Substitutions in a minibinder against an EthD domain-containing protein

The starting design was a 94-residue minibinder, modelled with its second helix lying against helices and strands of an EthD domain-containing protein from Pseudomonadota. Every structure and binding outcome here came from computation rather than experiment.

Target sequence: MRGGRRASCLRLPIKWMTLMAKLVFFLKRKSDITPEQFREHYENSHVRLAQKYIGHLLTGYVRNYPTFAALDPSNVPAGTQPSPHDIGYDAITEMRVKDMAAIEEIGRIFNDPAIQPVLKADERKFLDDKATVMILCDERDTGVAFTQEPTTVLA

Starting design: RRADLYERFPGRRPTALDLTRYLREDSDNSLPGAAFYYAVLLARTFEEVRARRIRDEAGVARVVRRVRERRSGWNVRLTDDDFAVVVRFVADQL

The predicted pose of the binder on its target:
């Protein structure tokens, strides 16, 4: 029964209840602010709001601000110097959660009628929210204890 | 009126990302609220569809309706037209 190749094309989601889940947000700044203004607002305001409302549900909360991007020259406007922001986003944010129940509770909180307007008002100060992408990841972390010494030292 | 999801991608089937972008065009909800809602809606629907061995669109529609109704307190809307697109998307993955 479970051997159908159509089902095996993974149209059905994996079992989220049994996996460590990571959310990744690709955030784009408003067109009228600089990357520096975006970062300042995010770190000093929006991160604090997120910690206030959902920090108890997170096992990791990381913001990555691009400092370098290796881009195909065809993806960089002619006559301009490449910028790491040419990837189309100004931050890549990771939220690690324990399970799908945590994801659902974050969803409930972010859609709570009392909380959502507060978050939306802060987002309007720095985000192009229509350009933002969220992905859900099956995170595979090898960990630091897996690190081996360089082979060139001991060969 | 905007083109239907399945009319936008000649030569390939819509992905979950295509669906999410399509649904966001109709949404005034904040991101990430809308993104979480769509992720939860799809995940819980696929979970129940698999667990109940649902194989037809009518069954999928009942599941999507139930998942949506259990979250009626969420400050997010899914229009009837968008509901139908979600049902079709899930049914196409069976």
């Amino acid at each position: 029964m479970r051997g159908g190749r159509r089902a095996s094309c993974l149209r059905l989601p994996i079992k989220w209840m049994t996996l460590m889940a990571k959310l990744v947000f690709f955030l784009k700044r408003k067109s009228d602010i600089t990357p520096e203004q975006f970062r300042e607002h995010y770190e000093n305001s929006h991160v604090r709001l997120a910690q206030k409302y959902i920090g108890h549900l997170l096992t990791g909360y990381v913001r990555n601000y691009p400092t370098f991007a290796a881009l195909d020259p065809s993806n960089v406007p002619a006559g301009t110097q490449p910028s790491p922001h040419d990837i189309g986003y100004d931050a890549i944010t990771e939220m690690r959660v324990k399970d799908m129940a945590a994801i659902e509770e974050i969803g409930r909180i972010f859609n709570d009628p009392a909380i959502q307007p507060v978050l939306k008002a802060d987002e309007r100060k720095f985000l192009d929210d229509k350009a933002t992408v969220m992905i859900l990841c099956d995170e595979r972390d090898t960990g630091v204890a897996f690190t081996q010494e360089p082979t060139t030292v001991l060969a | 009126r905007r083109a239907d999801l399945y009319e936008r991608f000649p030569g390939r089937r819509p992905t979950a990302l295509d669906l999410t972008r399509y649904l966001r065009e109709d949404s005034d909800n904040s991101l990430p609220g809308a993104a979480f809602y769509y992720a939860v809606l799809l995940a819980r629907t696929f979970e129940e569809v698999r667990a109940r061995r649902i194989r037809d669109e009518a069954g999928v529609a009942r599941v999507v309706r139930r998942v949506r109704e259990r979250r009626s307190g969420w400050n997010v809307r899914l229009t009837d037209d968008d509901f139908a697109v979600v049902v079709r998307f899930v049914a196409d993955q069976l």

The binder's Phe36 sat in a hydrophobic pocket lined by target Leu23, Phe25, Ile103, Ile106, Gly107, Phe110 and Met134. On one side, binder Arg44 and Arg71 formed salt bridges with target Glu104. On the other, binder Arg24 and the following loop met target Lys120, Asp129 and Lys130. Each step was made from, and compared with, the best design so far.

According to the structural model, F36H with L94M decreased binding. In the binder's second helix, His36 hydrogen-bonded to the backbone of target Ile103 and Gly107 but lost the packing against Phe25 and Phe110, probably a poor trade in a nonpolar pocket. Binder position 94 had no stable target contact.

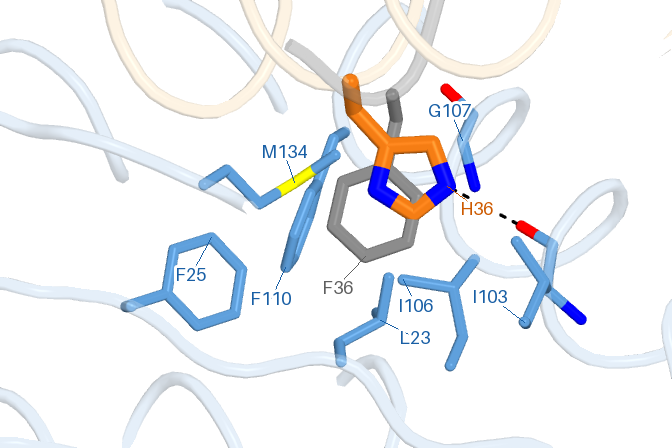
F36H, with the old side chain gray, the new one orange and target residues, including Phe25, Ile103 and Phe110, blue. Throughout, dashed lines are the polar contacts of just the one model drawn; the text counts only contacts that most of the models share.

As a result of R21M and W74Q, predicted affinity fell sharply, and the binder could not be placed reliably. Its loop residue Trp74 had covered target Glu104, Gly107, Arg108 and Asn111, while its Arg21 had only grazed target Val133. Losing the broad ring seems the likelier cause.

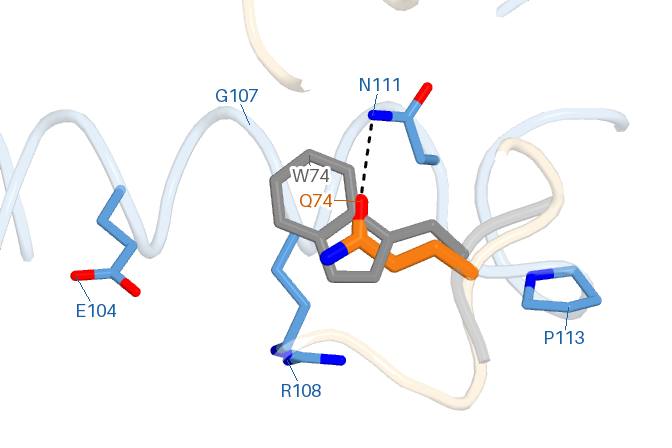
W74Q beside target Glu104, Gly107, Arg108 and Asn111.

For R44E with V76I, the computed call was that binding was down. Binder position 44 lost its salt bridge to target Glu104 and the pose shifted, perhaps through repulsion between the acids. Binder position 76 skimmed target Asn111 either way.

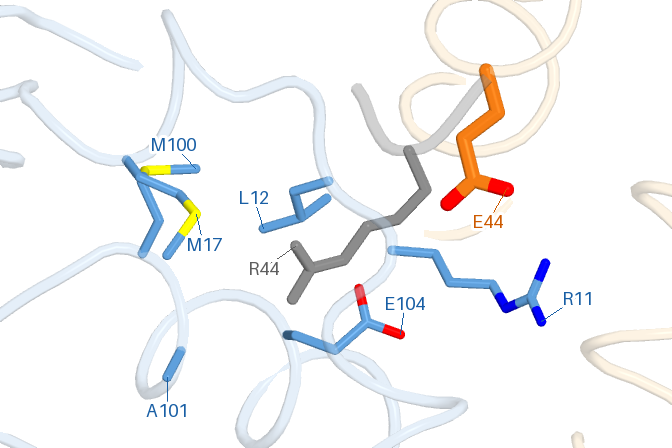
R44E with target Arg11, Leu12 and Glu104.

With V40I and R55Q in place, the binder was predicted to bind better. Its Val40 had touched target Met100 and Glu104, whereas Ile40 met Ile103 and Glu104, possibly filling the pocket's edge more snugly. Binder Asp28 also gained a salt bridge to target Arg124, while binder position 55 made no lasting contact. Both substitutions were carried forward.

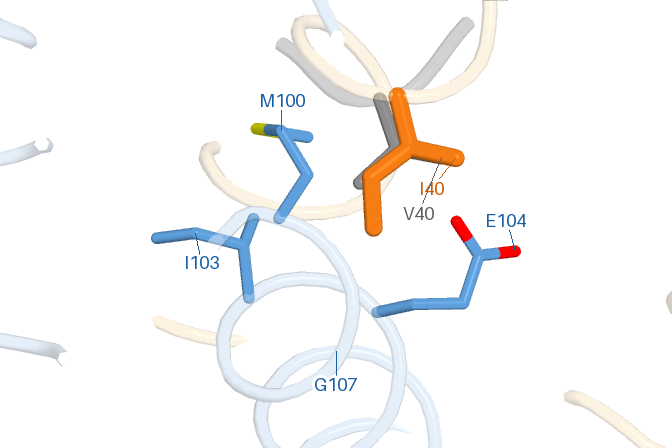
V40I against target Met100, Ile103 and Glu104.

Judged against the best design so far, N29R with E47L greatly diminished predicted binding and left no dependable pose. Binder Asn29 had lightly touched target Asn111, Gln116, Lys120 and Asp129, and binder Glu47 had brushed target Met17. Such faint contacts do not explain the large loss.

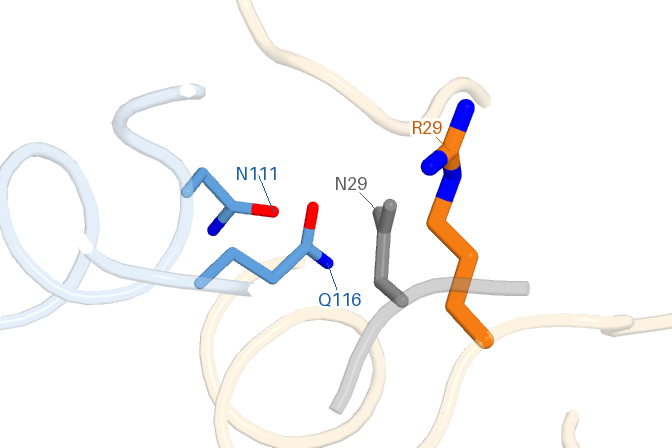
N29R near target Asn111 and Gln116.

In modelled binding, the R44L and Q93Y variant was impaired. Binder Leu44 rested against target Trp16 but could not pair with Glu104, suggesting that nonpolar contact did not replace the charge. Position 93, in the binder's fourth helix, had no regular target partner.

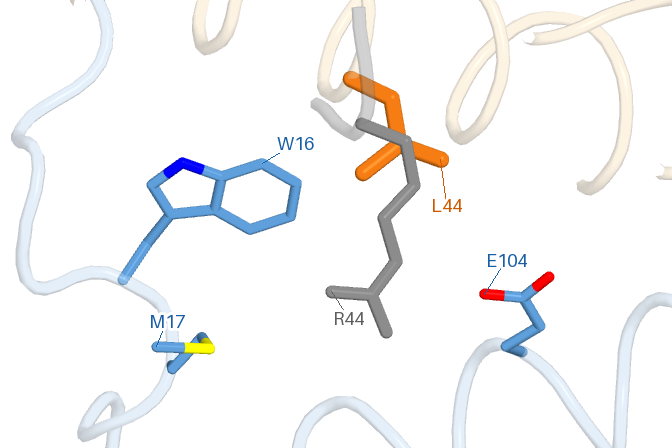
R44L with target Trp16, Met17 and Glu104.

The model indicated that D28I with G73R decreased binding. Binder Ile28 kept the loop's backbone hydrogen bond to target Lys120 but lost aspartate's salt bridges to Lys120 and Arg124, a basic patch that probably favors an acid. Binder Arg73 only grazed target Pro113.

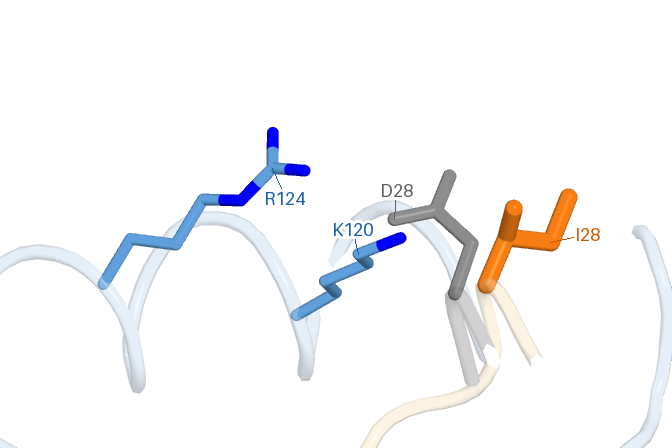
D28I beside target Lys120 and Arg124.

Following R24L and Y37K, expected affinity dropped steeply, with no trustworthy pose. Arg24, in the binder's first helix, had hydrogen-bonded to the backbone of target Asp129, which a leucine side chain cannot do. Binder Tyr37 had scarcely met target Asn111, but its replacement may also have mattered.

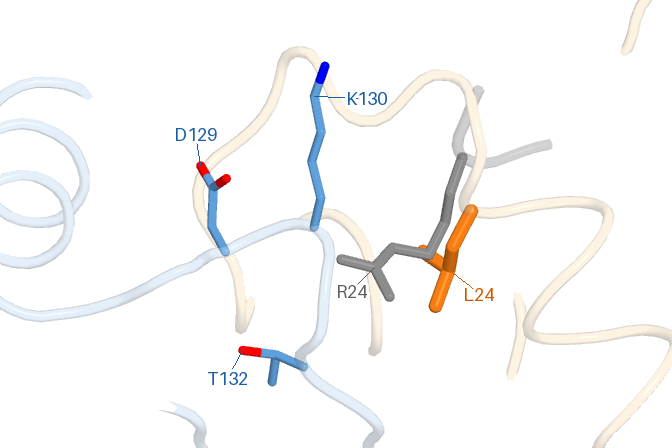
R24L with target Asp129, Lys130 and Thr132.

The prediction for R24Q with F36Y was that binding was far down. Binder Gln24 lost the bond to the backbone of target Asp129. Binder Tyr36 stayed in the pocket, gaining target Phe25 but losing Ile103. Burying its hydroxyl may have been costly, though neither substitution was tested alone.

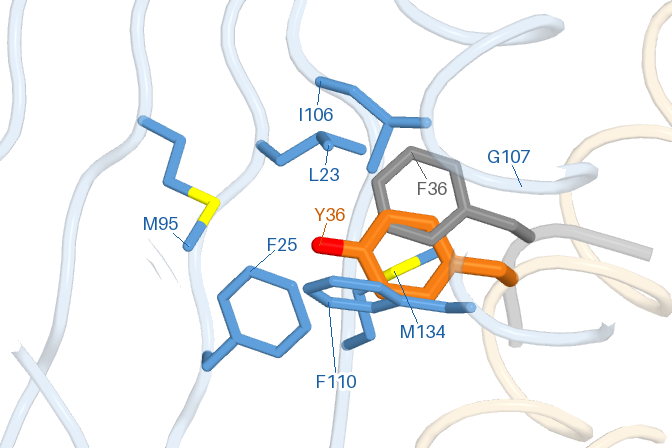
F36Y among target Leu23, Phe25, Phe110 and Met134.

Carrying P32A and R70E, the binder was expected to bind far better. Near the start of its second helix, Pro32 had packed against target Phe25 and Phe110. Ala32 kept the Phe110 contact and added a backbone hydrogen bond to target Glu123, plausibly because alanine has the amide hydrogen that proline lacks. Binder Arg24 gained a salt bridge to target Asp129, and binder Ser30 settled against target Leu119. Binder position 70 had no stable target contact, though an indirect contribution remains possible. Both substitutions were carried forward.

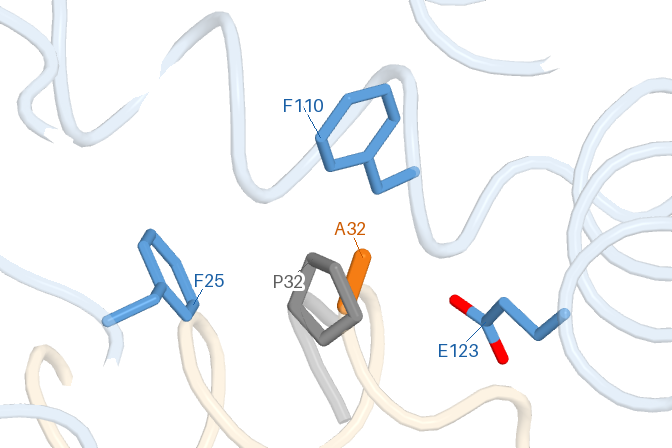
P32A with target Phe25, Phe110 and Glu123.

Relative to that design, G33V with A35S conferred much weaker predicted binding. Binder Val33 lost glycine's backbone hydrogen bond to target Asn111, perhaps through crowding. Binder Ser35 still touched target Met134, but brought a polar group to a nonpolar neighbor.

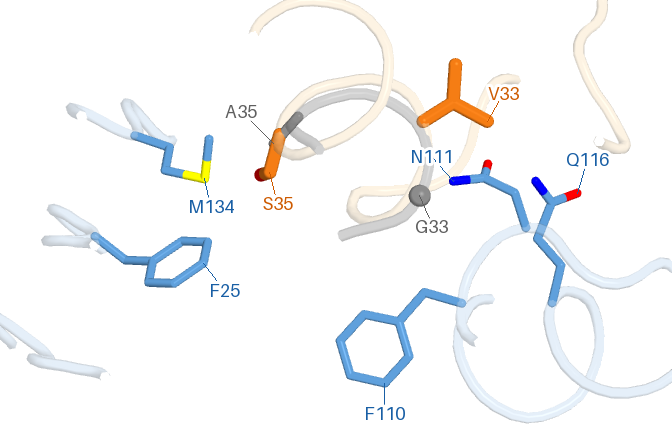
G33V and A35S near target Asn111, Gln116 and Met134.

Binding of the L31K and E47I variant was computed to be impaired. Binder Lys31 kept leucine's contacts with target Glu123, Asp129 and Thr132. Binder Ile47 packed against target Leu12 and Trp16 but lost glutamate's hydrogen bond to Trp16. Either that loss or lysine's added charge could have been responsible.

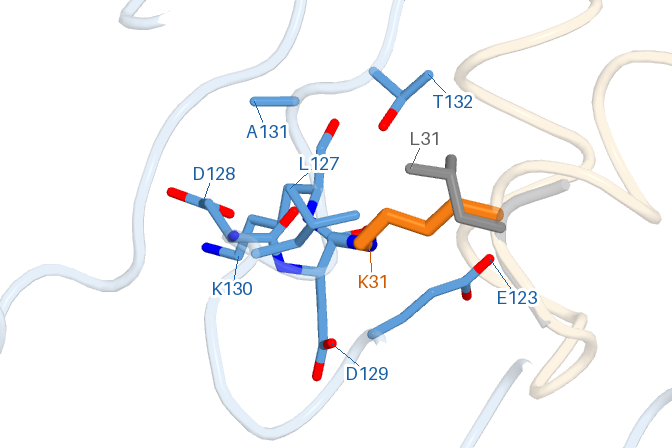
L31K beside target Glu123, Asp129 and Thr132.

According to the model, L31P with R53G left binding about the same. Binder Pro31 traded a backbone hydrogen bond to target Glu123 for packing, and stayed against Asp129 and Thr132. Proline is often tolerated at the start of a helix, which may apply here. Binder position 53 made no persistent contact, and neither substitution was kept.

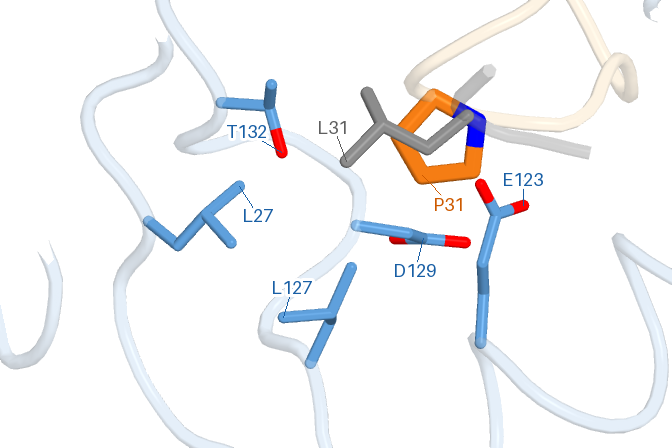
L31P against target Glu123, Asp129 and Thr132.

As a result of A34H and R44F, modelled affinity decreased. Binder Phe44 gave up arginine's packing and salt bridge with target Glu104 for a glancing touch on Trp16, again suggesting that the charge mattered. Binder position 34 remained marginal, beside target Asn111.

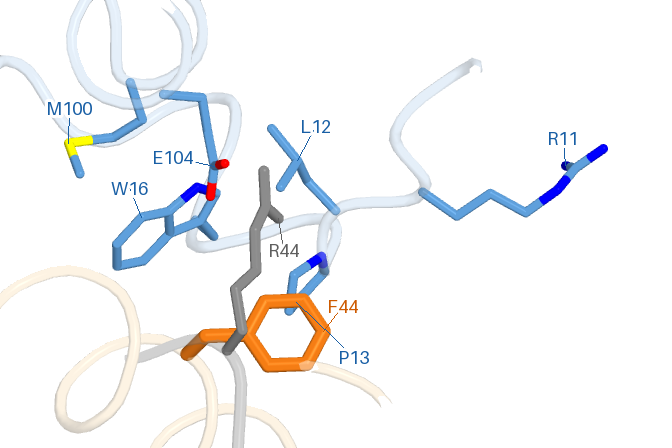
R44F with target Trp16 and Glu104.

For R24Q with F36L, the computed call put binding down. Binder Gln24 lost the salt bridge to target Asp129, and binder Leu36 reached target Met134 but no longer Phe25 or Ile103. Leucine may have filled the pocket less fully. The fall was milder than with R24Q and F36Y, but that step had a different parent design.

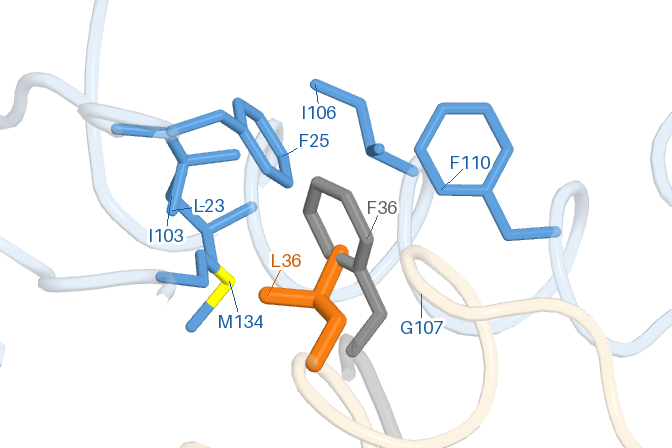
F36L among target Phe25, Ile103, Phe110 and Met134.

With F36N and I40Y in place, the binder was predicted to bind far worse. Its small, polar Asn36 touched only target Gly107 and Met134, probably leaving the pocket underfilled. Binder Tyr40 hydrogen-bonded to target Glu104, while binder Arg44 lost its salt bridge there.

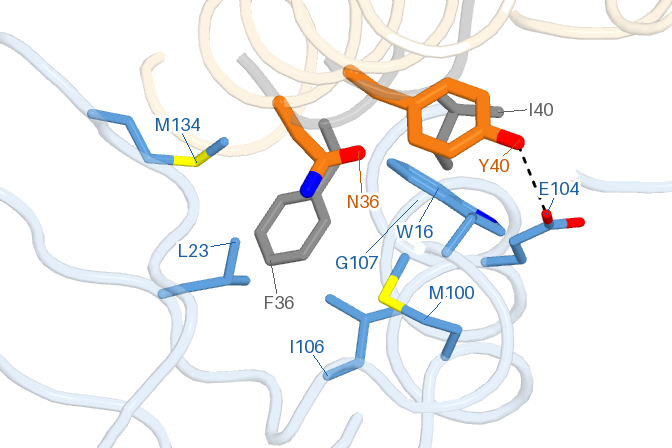
F36N and I40Y with target Trp16, Glu104, Gly107 and Met134.

Judged against the best design so far, D28L with A32S diminished expected binding. Binder Ser32 added a hydrogen bond to target Glu123, but binder Leu28 lost the salt bridge to target Lys120. As with D28I, removing the acid may have been the cost.

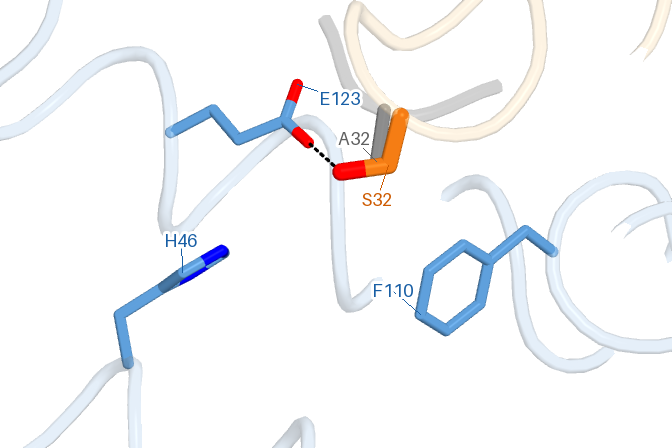
A32S near target His46, Phe110 and Glu123.

The best design overall carried P32A, V40I, R55Q and R70E, and was predicted to bind far better than the start, with a confidently modelled interface.

Final design: RRADLYERFPGRRPTALDLTRYLREDSDNSLAGAAFYYAILLARTFEEVRARRIQDEAGVARVVRRVREERSGWNVRLTDDDFAVVVRFVADQL

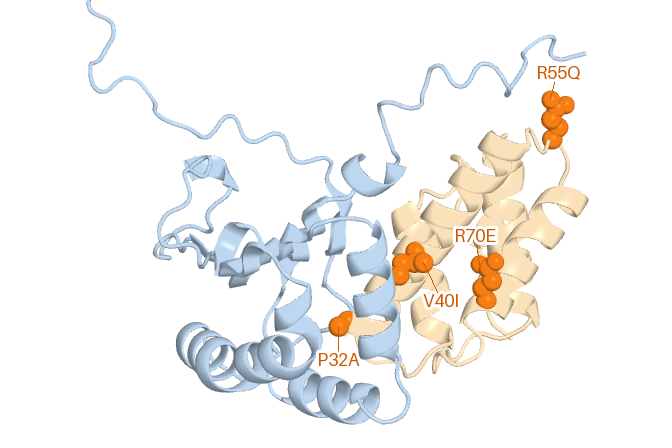
The final complex, with the target pale blue, the binder pale orange and side chains that differ from the start as orange spheres.

Because substitutions came in pairs, preferences at single positions remain inferences. The predictions favor a binder helix with phenylalanine at 36 in the target's hydrophobic pocket, isoleucine at 40 beside it, and small residues near its start: Ala32 for a backbone bond to target Glu123, Gly33 against target Asn111 and Ala35 against target Met134.

Around that core, they favor complementary charges, with binder Arg24, Asp28 and Arg44 facing target Asp129, Lys120 and Glu104 respectively, and the broad ring of binder Trp74 over the target helix. They disfavor polar or smaller residues at binder position 36, bulk at 33, and trading salt bridges for nonpolar side chains.